# Side chain by side chain: a minibinder for a Bacillales lipoprotein

The target is a lipoprotein from Bacillales.

Target sequence: MLNGFRVITSGVVLGAILLSGCNNSAEPDEAQQEKSPVMNENPDSNTGETQNAEVIKKGVGDVIQSIKGLESEISTEADSEKIQEMGKEISSTWDSIEKQVEGEYPNWYERIEKNLYPLIGESGNPDKDLEKIKRLSEATKEDLQLFLEEVR

Starting minibinder: DLAEKIEDYLELMRYMGLFILWDFQNALAKNPDPARRREIRREYARELRKFIEKFARRGARLRREIEAAA

This is the structural model for those sequences.
């Protein structure tokens, strides 16, 4: 089964695309989750938006702390299995807020994930590149710290 | 540009897909018990569903951007 993995960019991604957009998993013809452009209702309450900002700020802080934990593991034991577990924790922590970030800050969402998901992915690589993980950790933390300044 | 955005989308899908695959393979390798392996398969089916839903959302946004540029 190594052949598919040697062609990482083609074999796995093409398979995932077929599963993601194909006819044999979710709703085929409306596979995209098209909500019509979400019209903001006239909110008599701004409590929802305030709660989203606080949820987002806490979650971003938690992601930063998880990345710092990964960096600490790399600089001490650099245990491969532990690094993979910490990547999973980073992913789980981001998952807790990613829909809110996508909804309120879609451009920041894409910017953050551009480094965050390569970081998570490489942490699970059996032949992981620790220097790449360090670089992605720094880049992701920088994006998250700048994002925190944007969220009030 | 649009070509770069499409490439970024595919690259994210690749990294997320590979992480799920590697995590699944590692979990199975560490757990020979049939009941635990069934549990692991259910867990990774849920992860795959989240992956599909995420890339459906991002794909829809990308499609709208392409349509807006036309």
């Amino acid at each position: 089964m190594l052949n598919g993995f040697r062609v990482i960019t083609s074999g796995v991604v093409l398979g995932a695309i077929l599963l993601s957009g194909c006819n044999n998993s979710a709703e085929p013809d409306e596979a995209q989750q098209e909500k019509s452009p979400v019209m903001n209702e006239n909110p008599d309450s701004n409590t929802g938006e305030t709660q989203n900002a606080e949820v987002i700020k806490k979650g971003v802080g938690d992601v930063i702390q998880s990345i710092k934990g990964l960096e600490s593991e790399i600089s001490t034991e650099a245990d491969s299995e532990k690094i993979q577990e910490m990547g999973k924790e980073i992913s789980s922590t981001w998952d807790s807020i990613e829909k809110q970030v996508e909804g309120e800050y879609p451009n920041w969402y894409e910017r953050i994930e551009k480094n965050l998901y390569p970081l998570i992915g490489e942490s699970g690589n059996p032949d992981k590149d620790l220097e790449k993980i360090k670089r992605l950790s720094e880049a992701t933390k920088e994006d998250l710290q700048l994002f925190l300044e944007e969220v009030r | 540009d649009l070509a770069e955005k499409i490439e970024d989308y595919l690259e994210l899908m690749r990294y997320m897909g590979l992480f799920i695959l590697w995590d699944f393979q590692n979990a199975l390798a560490k757990n020979p018990d049939p009941a635990r392996r069934r549990e692991i398969r259910r867990e990774y089916a849920r992860e795959l569903r989240k992956f599909i839903e995420k890339f459906a959302r991002r794909g829809a946004r990308l499609r709208r951007e392409i349509e807006a540029a036309a």

Every structure and every effect on binding described here is computed, with none measured.

## The middle of helix 1

Q: What does the binder substitution Asp23Arg do?

A: Predicted affinity rises. Asp23 forms a salt bridge with target Lys88. Arginine still lies against that lysine, despite their like charges, and also reaches target Gln84. The binder shifts, its Leu12, Met16 and Asn26 gaining contacts with target Lys114, Ile120 and Gln84, respectively. These gains may outweigh the lost bridge. The variant becomes the parent sequence, on which the next round builds.

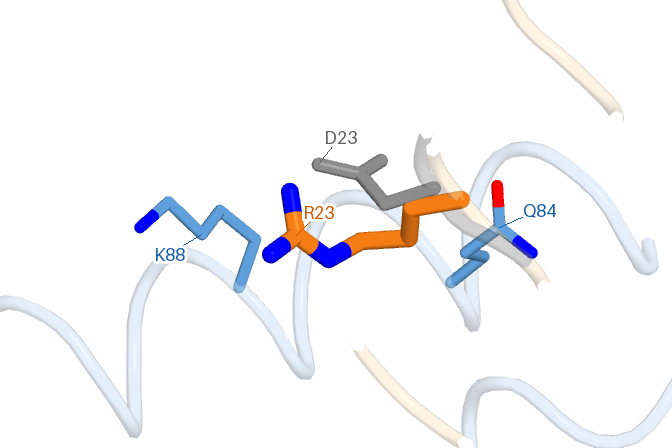
Asp23Arg beside target Gln84 and Lys88, with the old side chain gray, the new one orange and target residues blue. Dashes in these pictures mark polar contacts in a single prediction; only those that persist from model to model count as bonds in the text.

Q: How does Arg23Lys compare?

A: It ranks far worse, so Arg23 stays. Lysine also touches target Gln84 and Lys88, but binder Leu12 loses target Glu113 and Lys114, and binder Met16 loses target Ile120. Positive charge alone seems insufficient; arginine's longer reach and flat guanidinium group may help seat the helix.

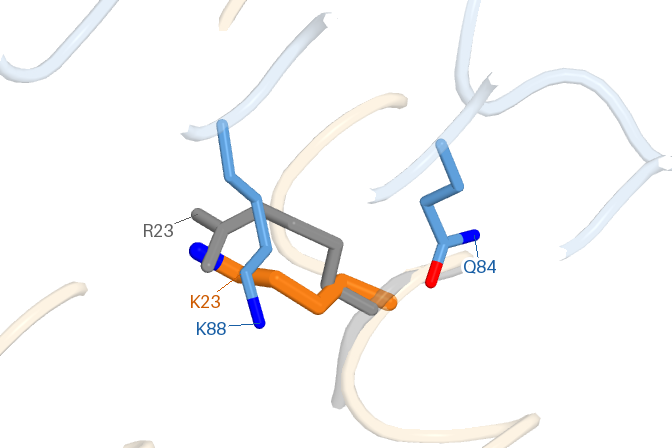
Arg23Lys beside target Gln84 and Lys88.

Q: What happens one turn away, with Phe19Lys?

A: Predicted affinity falls sharply, and Phe19 is retained. Its ring rests on target Gly87, Lys88, Ile120, Gly121 and Gly124, where the glycines leave backbone exposed for a flat group to cover. A flexible, charged lysine probably suits that surface poorly, though this variant cannot be placed reliably on the target.

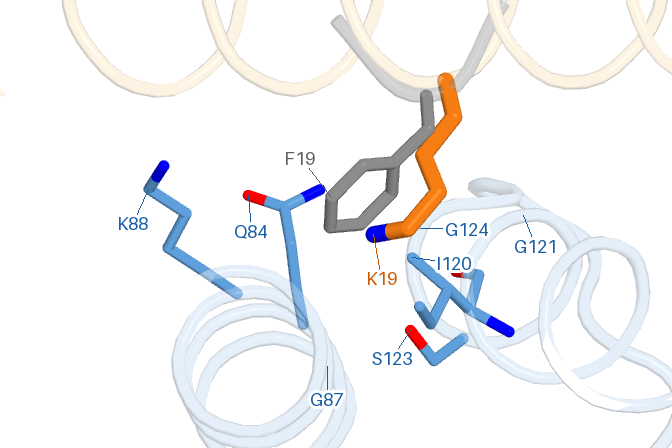
Phe19Lys overlaid on the parent's pose, near target Gly87, Lys88, Ile120, Gly121 and Gly124.

Q: And Phe19Tyr?

A: It is predicted to be very harmful and is dropped. Tyrosine keeps target Ile120, Gly121 and Gly124, but trades packing against target Gly87 and Lys88 for a hydrogen bond to that lysine's backbone. Binder Phe55 also loses target Tyr117. The new bond apparently cannot repay the cost of accommodating a hydroxyl.

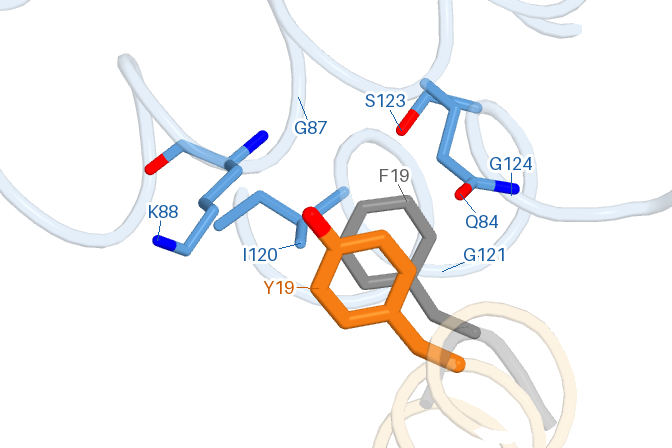
Phe19Tyr among target Gly87, Lys88, Ile120, Gly121 and Gly124.

Q: What is the effect of Gln25Glu?

A: It is predicted to be harmless, with no gain, and the parent sequence stands. Neither side chain holds a consistent contact with the target, which may be why the added charge matters little. Binder Leu12 and Phe55 lose target Lys114 and Tyr117, respectively, at no evident cost.

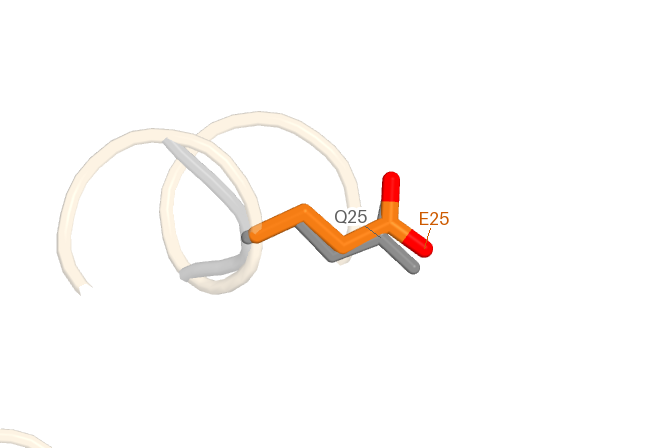
Gln25Glu with the old binder overlaid on the new pose and no target residue near enough to draw.

Q: How does Phe19Trp fare?

A: It is predicted to weaken binding greatly, so phenylalanine remains. The larger ring reaches target Gln84 but leaves Gly121. The binder moves, losing the salt bridge from its Glu47 to target Lys88 and the packing of its Leu12 and Met16 against target Lys114 and Ile120. The indole may be too bulky to sit as phenylalanine does.

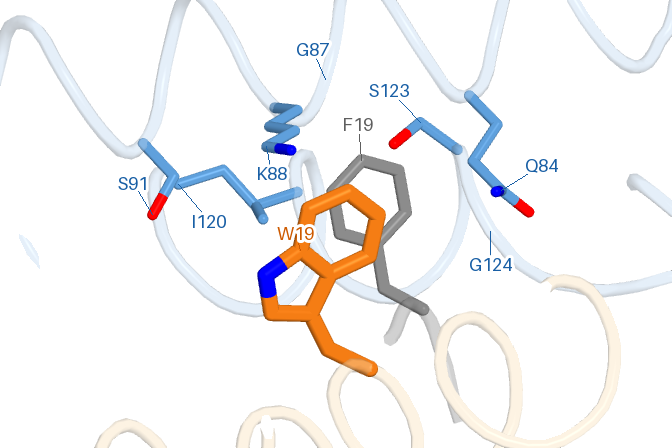
Phe19Trp among target Gln84, Gly87, Lys88, Ile120 and Gly124.

## Along helix 2

Q: What does Tyr44Thr do?

A: It is predicted to be helpful, and Thr44 joins the parent sequence. Neither residue engages the target consistently. Binder Tyr15 gains packing against target Tyr117, while binder Lys54 loses a hydrogen bond to it, and binder Leu12 and Met16 lose target Lys114 and Ile120. These contacts do not explain the improvement.

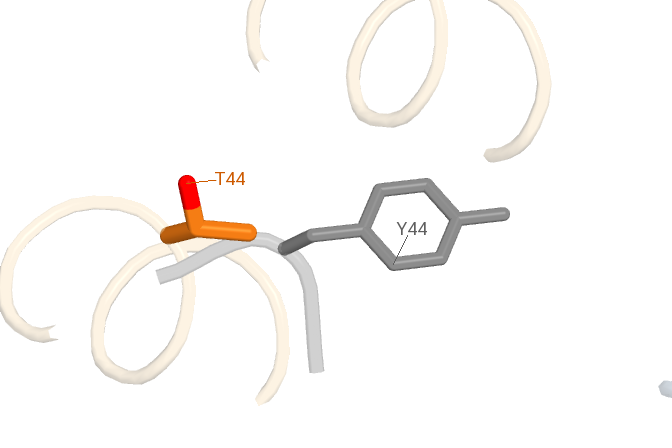
Tyr44Thr, with no target residue close enough to show.

Q: What comes of Phe51Tyr?

A: It ranks about the same and is not carried forward. Phe51 has no stable partner on the target, whereas tyrosine forms a hydrogen bond with target Ser91. Polar groups give up water in order to pair, so the exchange may simply break even.

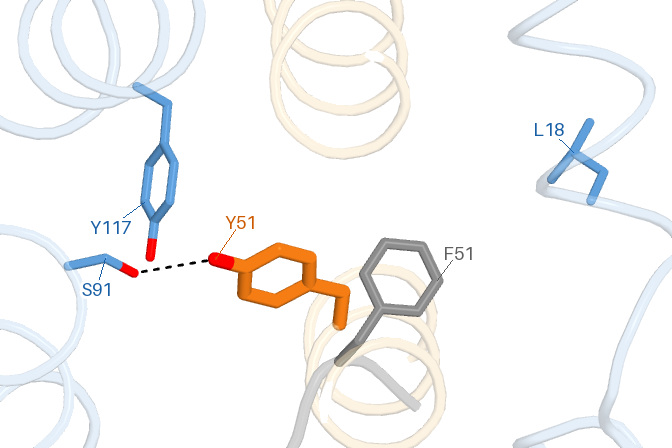
Phe51Tyr near target Leu18, Ser91 and Tyr117.

Q: How does the design respond to Arg57Glu?

A: Predicted affinity decreases steeply, and Arg57 is kept. Although close to target Lys99, arginine forms salt bridges with target Glu98 and Glu102 and a hydrogen bond with target Tyr109. Glutamate holds none of these. The binder shifts, and its Lys54 loses target Tyr109 and Glu113. Repulsion from this acidic patch is a likely cause.

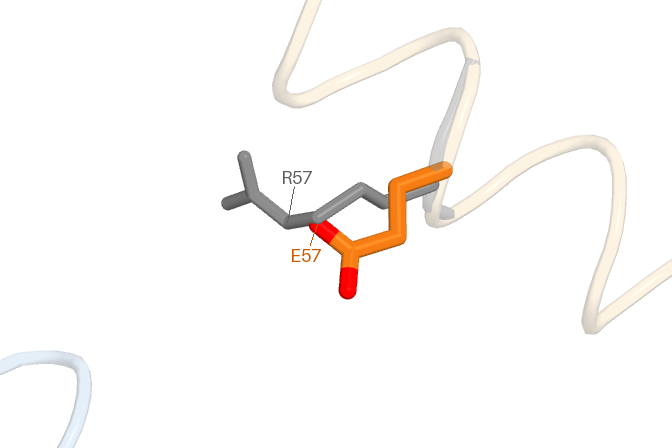
Arg57Glu with the old binder superimposed on the new pose and no target residue within drawing range.

## The length of helix 1

Q: What happens with Asn26Ala?

A: Predicted affinity is essentially unchanged, and the parent sequence keeps Asn26. Its hydrogen bond to target Gln84 gives way to a glancing contact from alanine, and the pose shifts. That bond appears to contribute little.

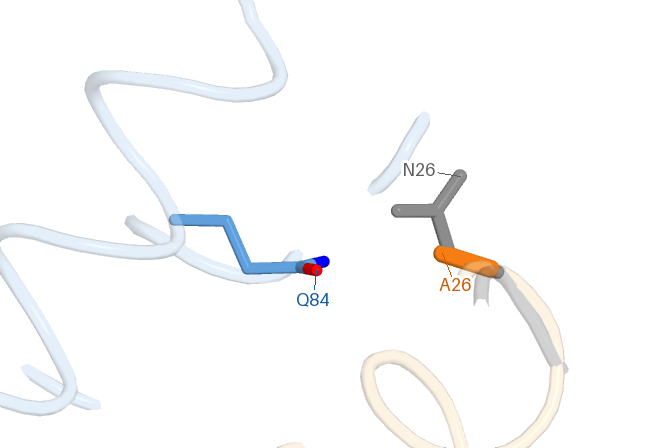
Asn26Ala near target Gln84, with the old binder overlaid on the new pose.

Q: Where does Phe19Asp rank?

A: It ranks far worse and is set aside. Of the target residues under the phenyl ring, aspartate touches only Gly121. The binder moves, and its Lys30 stops packing against target Glu81. A short carboxylate probably covers too little of the patch and is costly to remove from water.

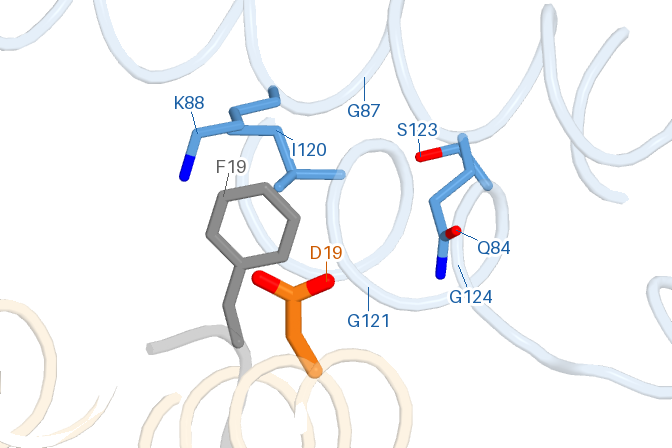
Phe19Asp near target Gly87, Lys88, Ile120, Gly121 and Gly124.

Q: What about Tyr15Trp?

A: It is predicted to be harmless but no better, so Tyr15 stays. Both rings lie against target Tyr117, Pro118 and Gly121. In a shifted pose, tryptophan replaces a hydrogen bond to target Lys132 with packing against that lysine and target Glu122. This site seems to have room for a larger ring.

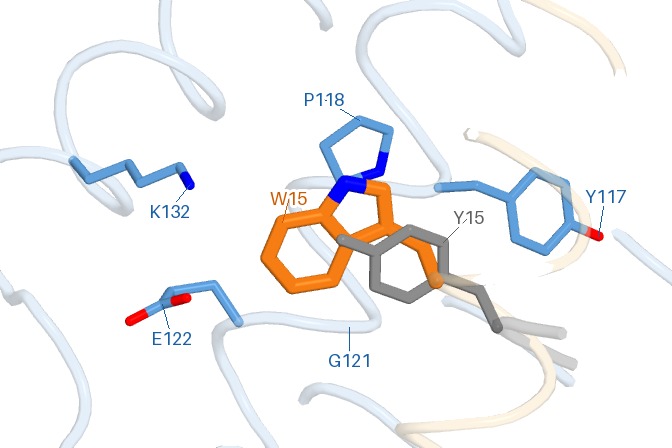
Tyr15Trp beside target Tyr117, Pro118, Gly121, Glu122 and Lys132.

Q: What does Glu4Arg do, near the binder's N-terminus?

A: Predicted affinity holds steady, and the substitution is not adopted. Glu4 forms a salt bridge with target Lys114, while arginine finds no lasting partner. A bridge near the end of a helix, probably exposed to water, may be worth little.

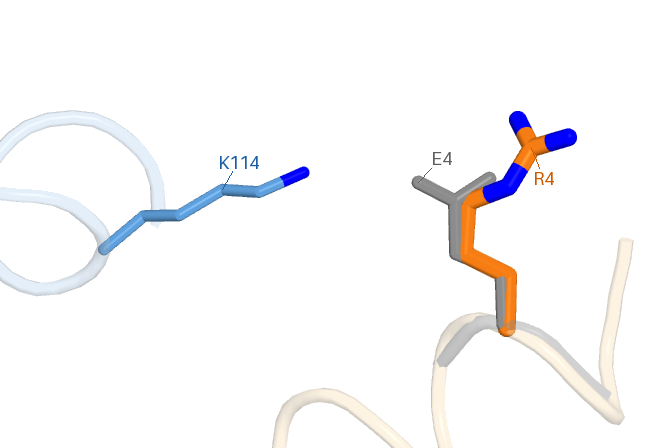
Glu4Arg near target Lys114.

## Across both helices

Q: How does Lys54Arg, on helix 2, compare with the parent sequence?

A: It is predicted to strengthen binding and is carried forward. Lysine forms salt bridges with target Glu98 and Glu113 and a hydrogen bond with target Tyr109. Arginine instead pairs with target Asp95 and Glu98, while staying against target Tyr117. As the pose shifts, binder Leu12 and Met16 gain target Pro118 and Ile120, although binder Tyr15 leaves target Tyr117 and binder Glu47 nears the like-charged target Asp95. The broad guanidinium may span the acidic residues in a way that lets helix 1 settle better.

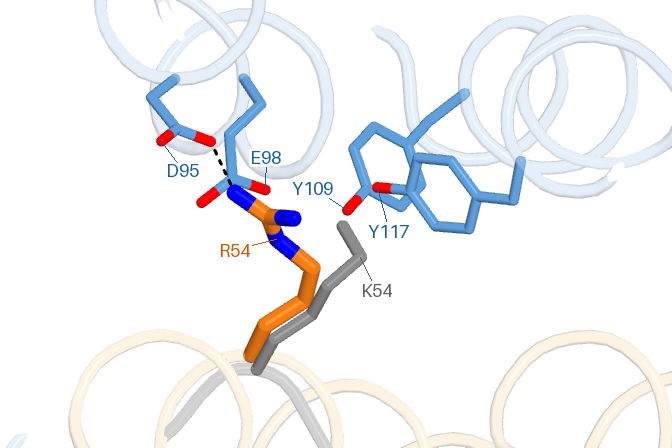
Lys54Arg among target Asp95, Glu98, Tyr109 and Tyr117, with the old binder overlaid on the new pose.

Q: What is the effect of Phe19Ile, on helix 1?

A: Predicted affinity falls a long way, and Phe19 remains. No trustworthy pose emerges to compare with the ring's contacts around target Ile120. Hydrophobicity alone appears insufficient, perhaps because a branched side chain cannot lie flat over the glycines.

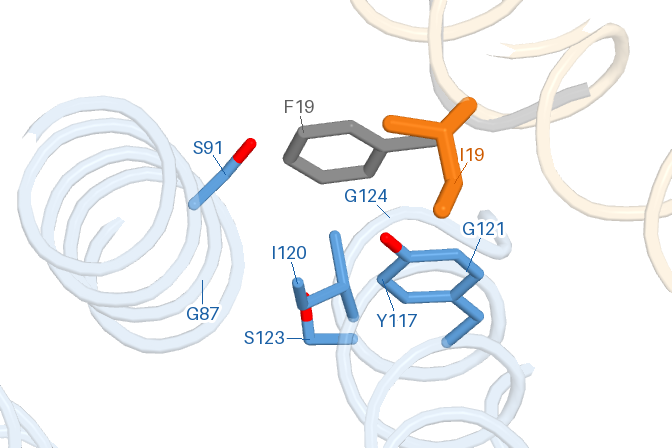
Phe19Ile overlaid on the parent's pose, near target Gly87, Ile120, Gly121 and Gly124.

Q: How does Ala60Gln fare on helix 2?

A: It ranks about level with the parent sequence, which keeps Ala60. Alanine has no regular contact with the target, and glutamine, in a shifted pose, only grazes target Gly21 and Cys22. So light a touch probably adds little.

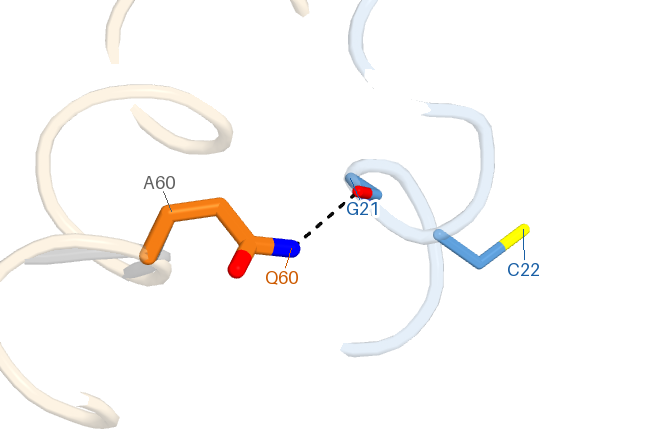
Ala60Gln near target Gly21 and Cys22, with the old binder superimposed on the new pose.

## The whole interface

The best design from these rounds carries Asp23Arg + Tyr44Thr + Lys54Arg. It ranks far better than the start, and its interface is predicted with confidence.

Its sequence: DLAEKIEDYLELMRYMGLFILWRFQNALAKNPDPARRREIRRETARELRKFIERFARRGARLRREIEAAA

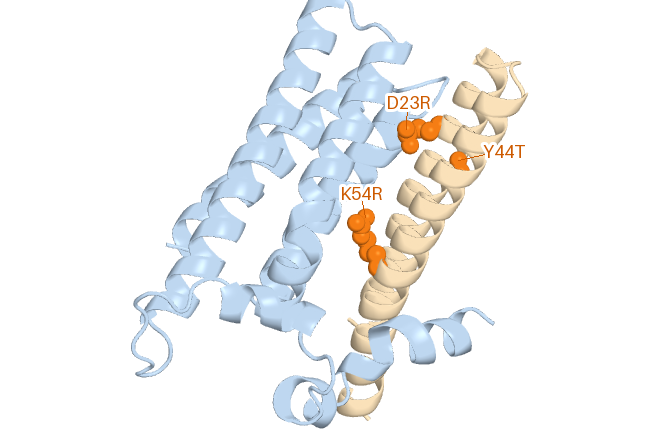
The final complex, with the target pale blue, the binder pale orange and side chains that differ from the start as orange spheres.

On binder helix 1, the predictions favor phenylalanine at position 19, covering the target's glycine-rich patch around Ile120. Lysine, aspartate, isoleucine, tyrosine and tryptophan all rank far worse there. Binder Leu12, Met16 and Trp22 extend the nonpolar face, though none is varied here, and position 15 accepts tyrosine or tryptophan. At position 23, beside target Gln84 and Lys88, arginine is preferred over both aspartate and lysine.

On binder helix 2, the predictions favor arginines at positions 54 and 57, facing target Asp95, Glu98 and Glu102. Threonine outranks tyrosine at position 44, for reasons the contacts leave open. Gaining or losing an isolated polar contact at binder position 4, 26 or 51 makes little predicted difference. The changes to avoid are replacing the binder's Phe19, making its position 57 acidic, and treating lysine and arginine as interchangeable.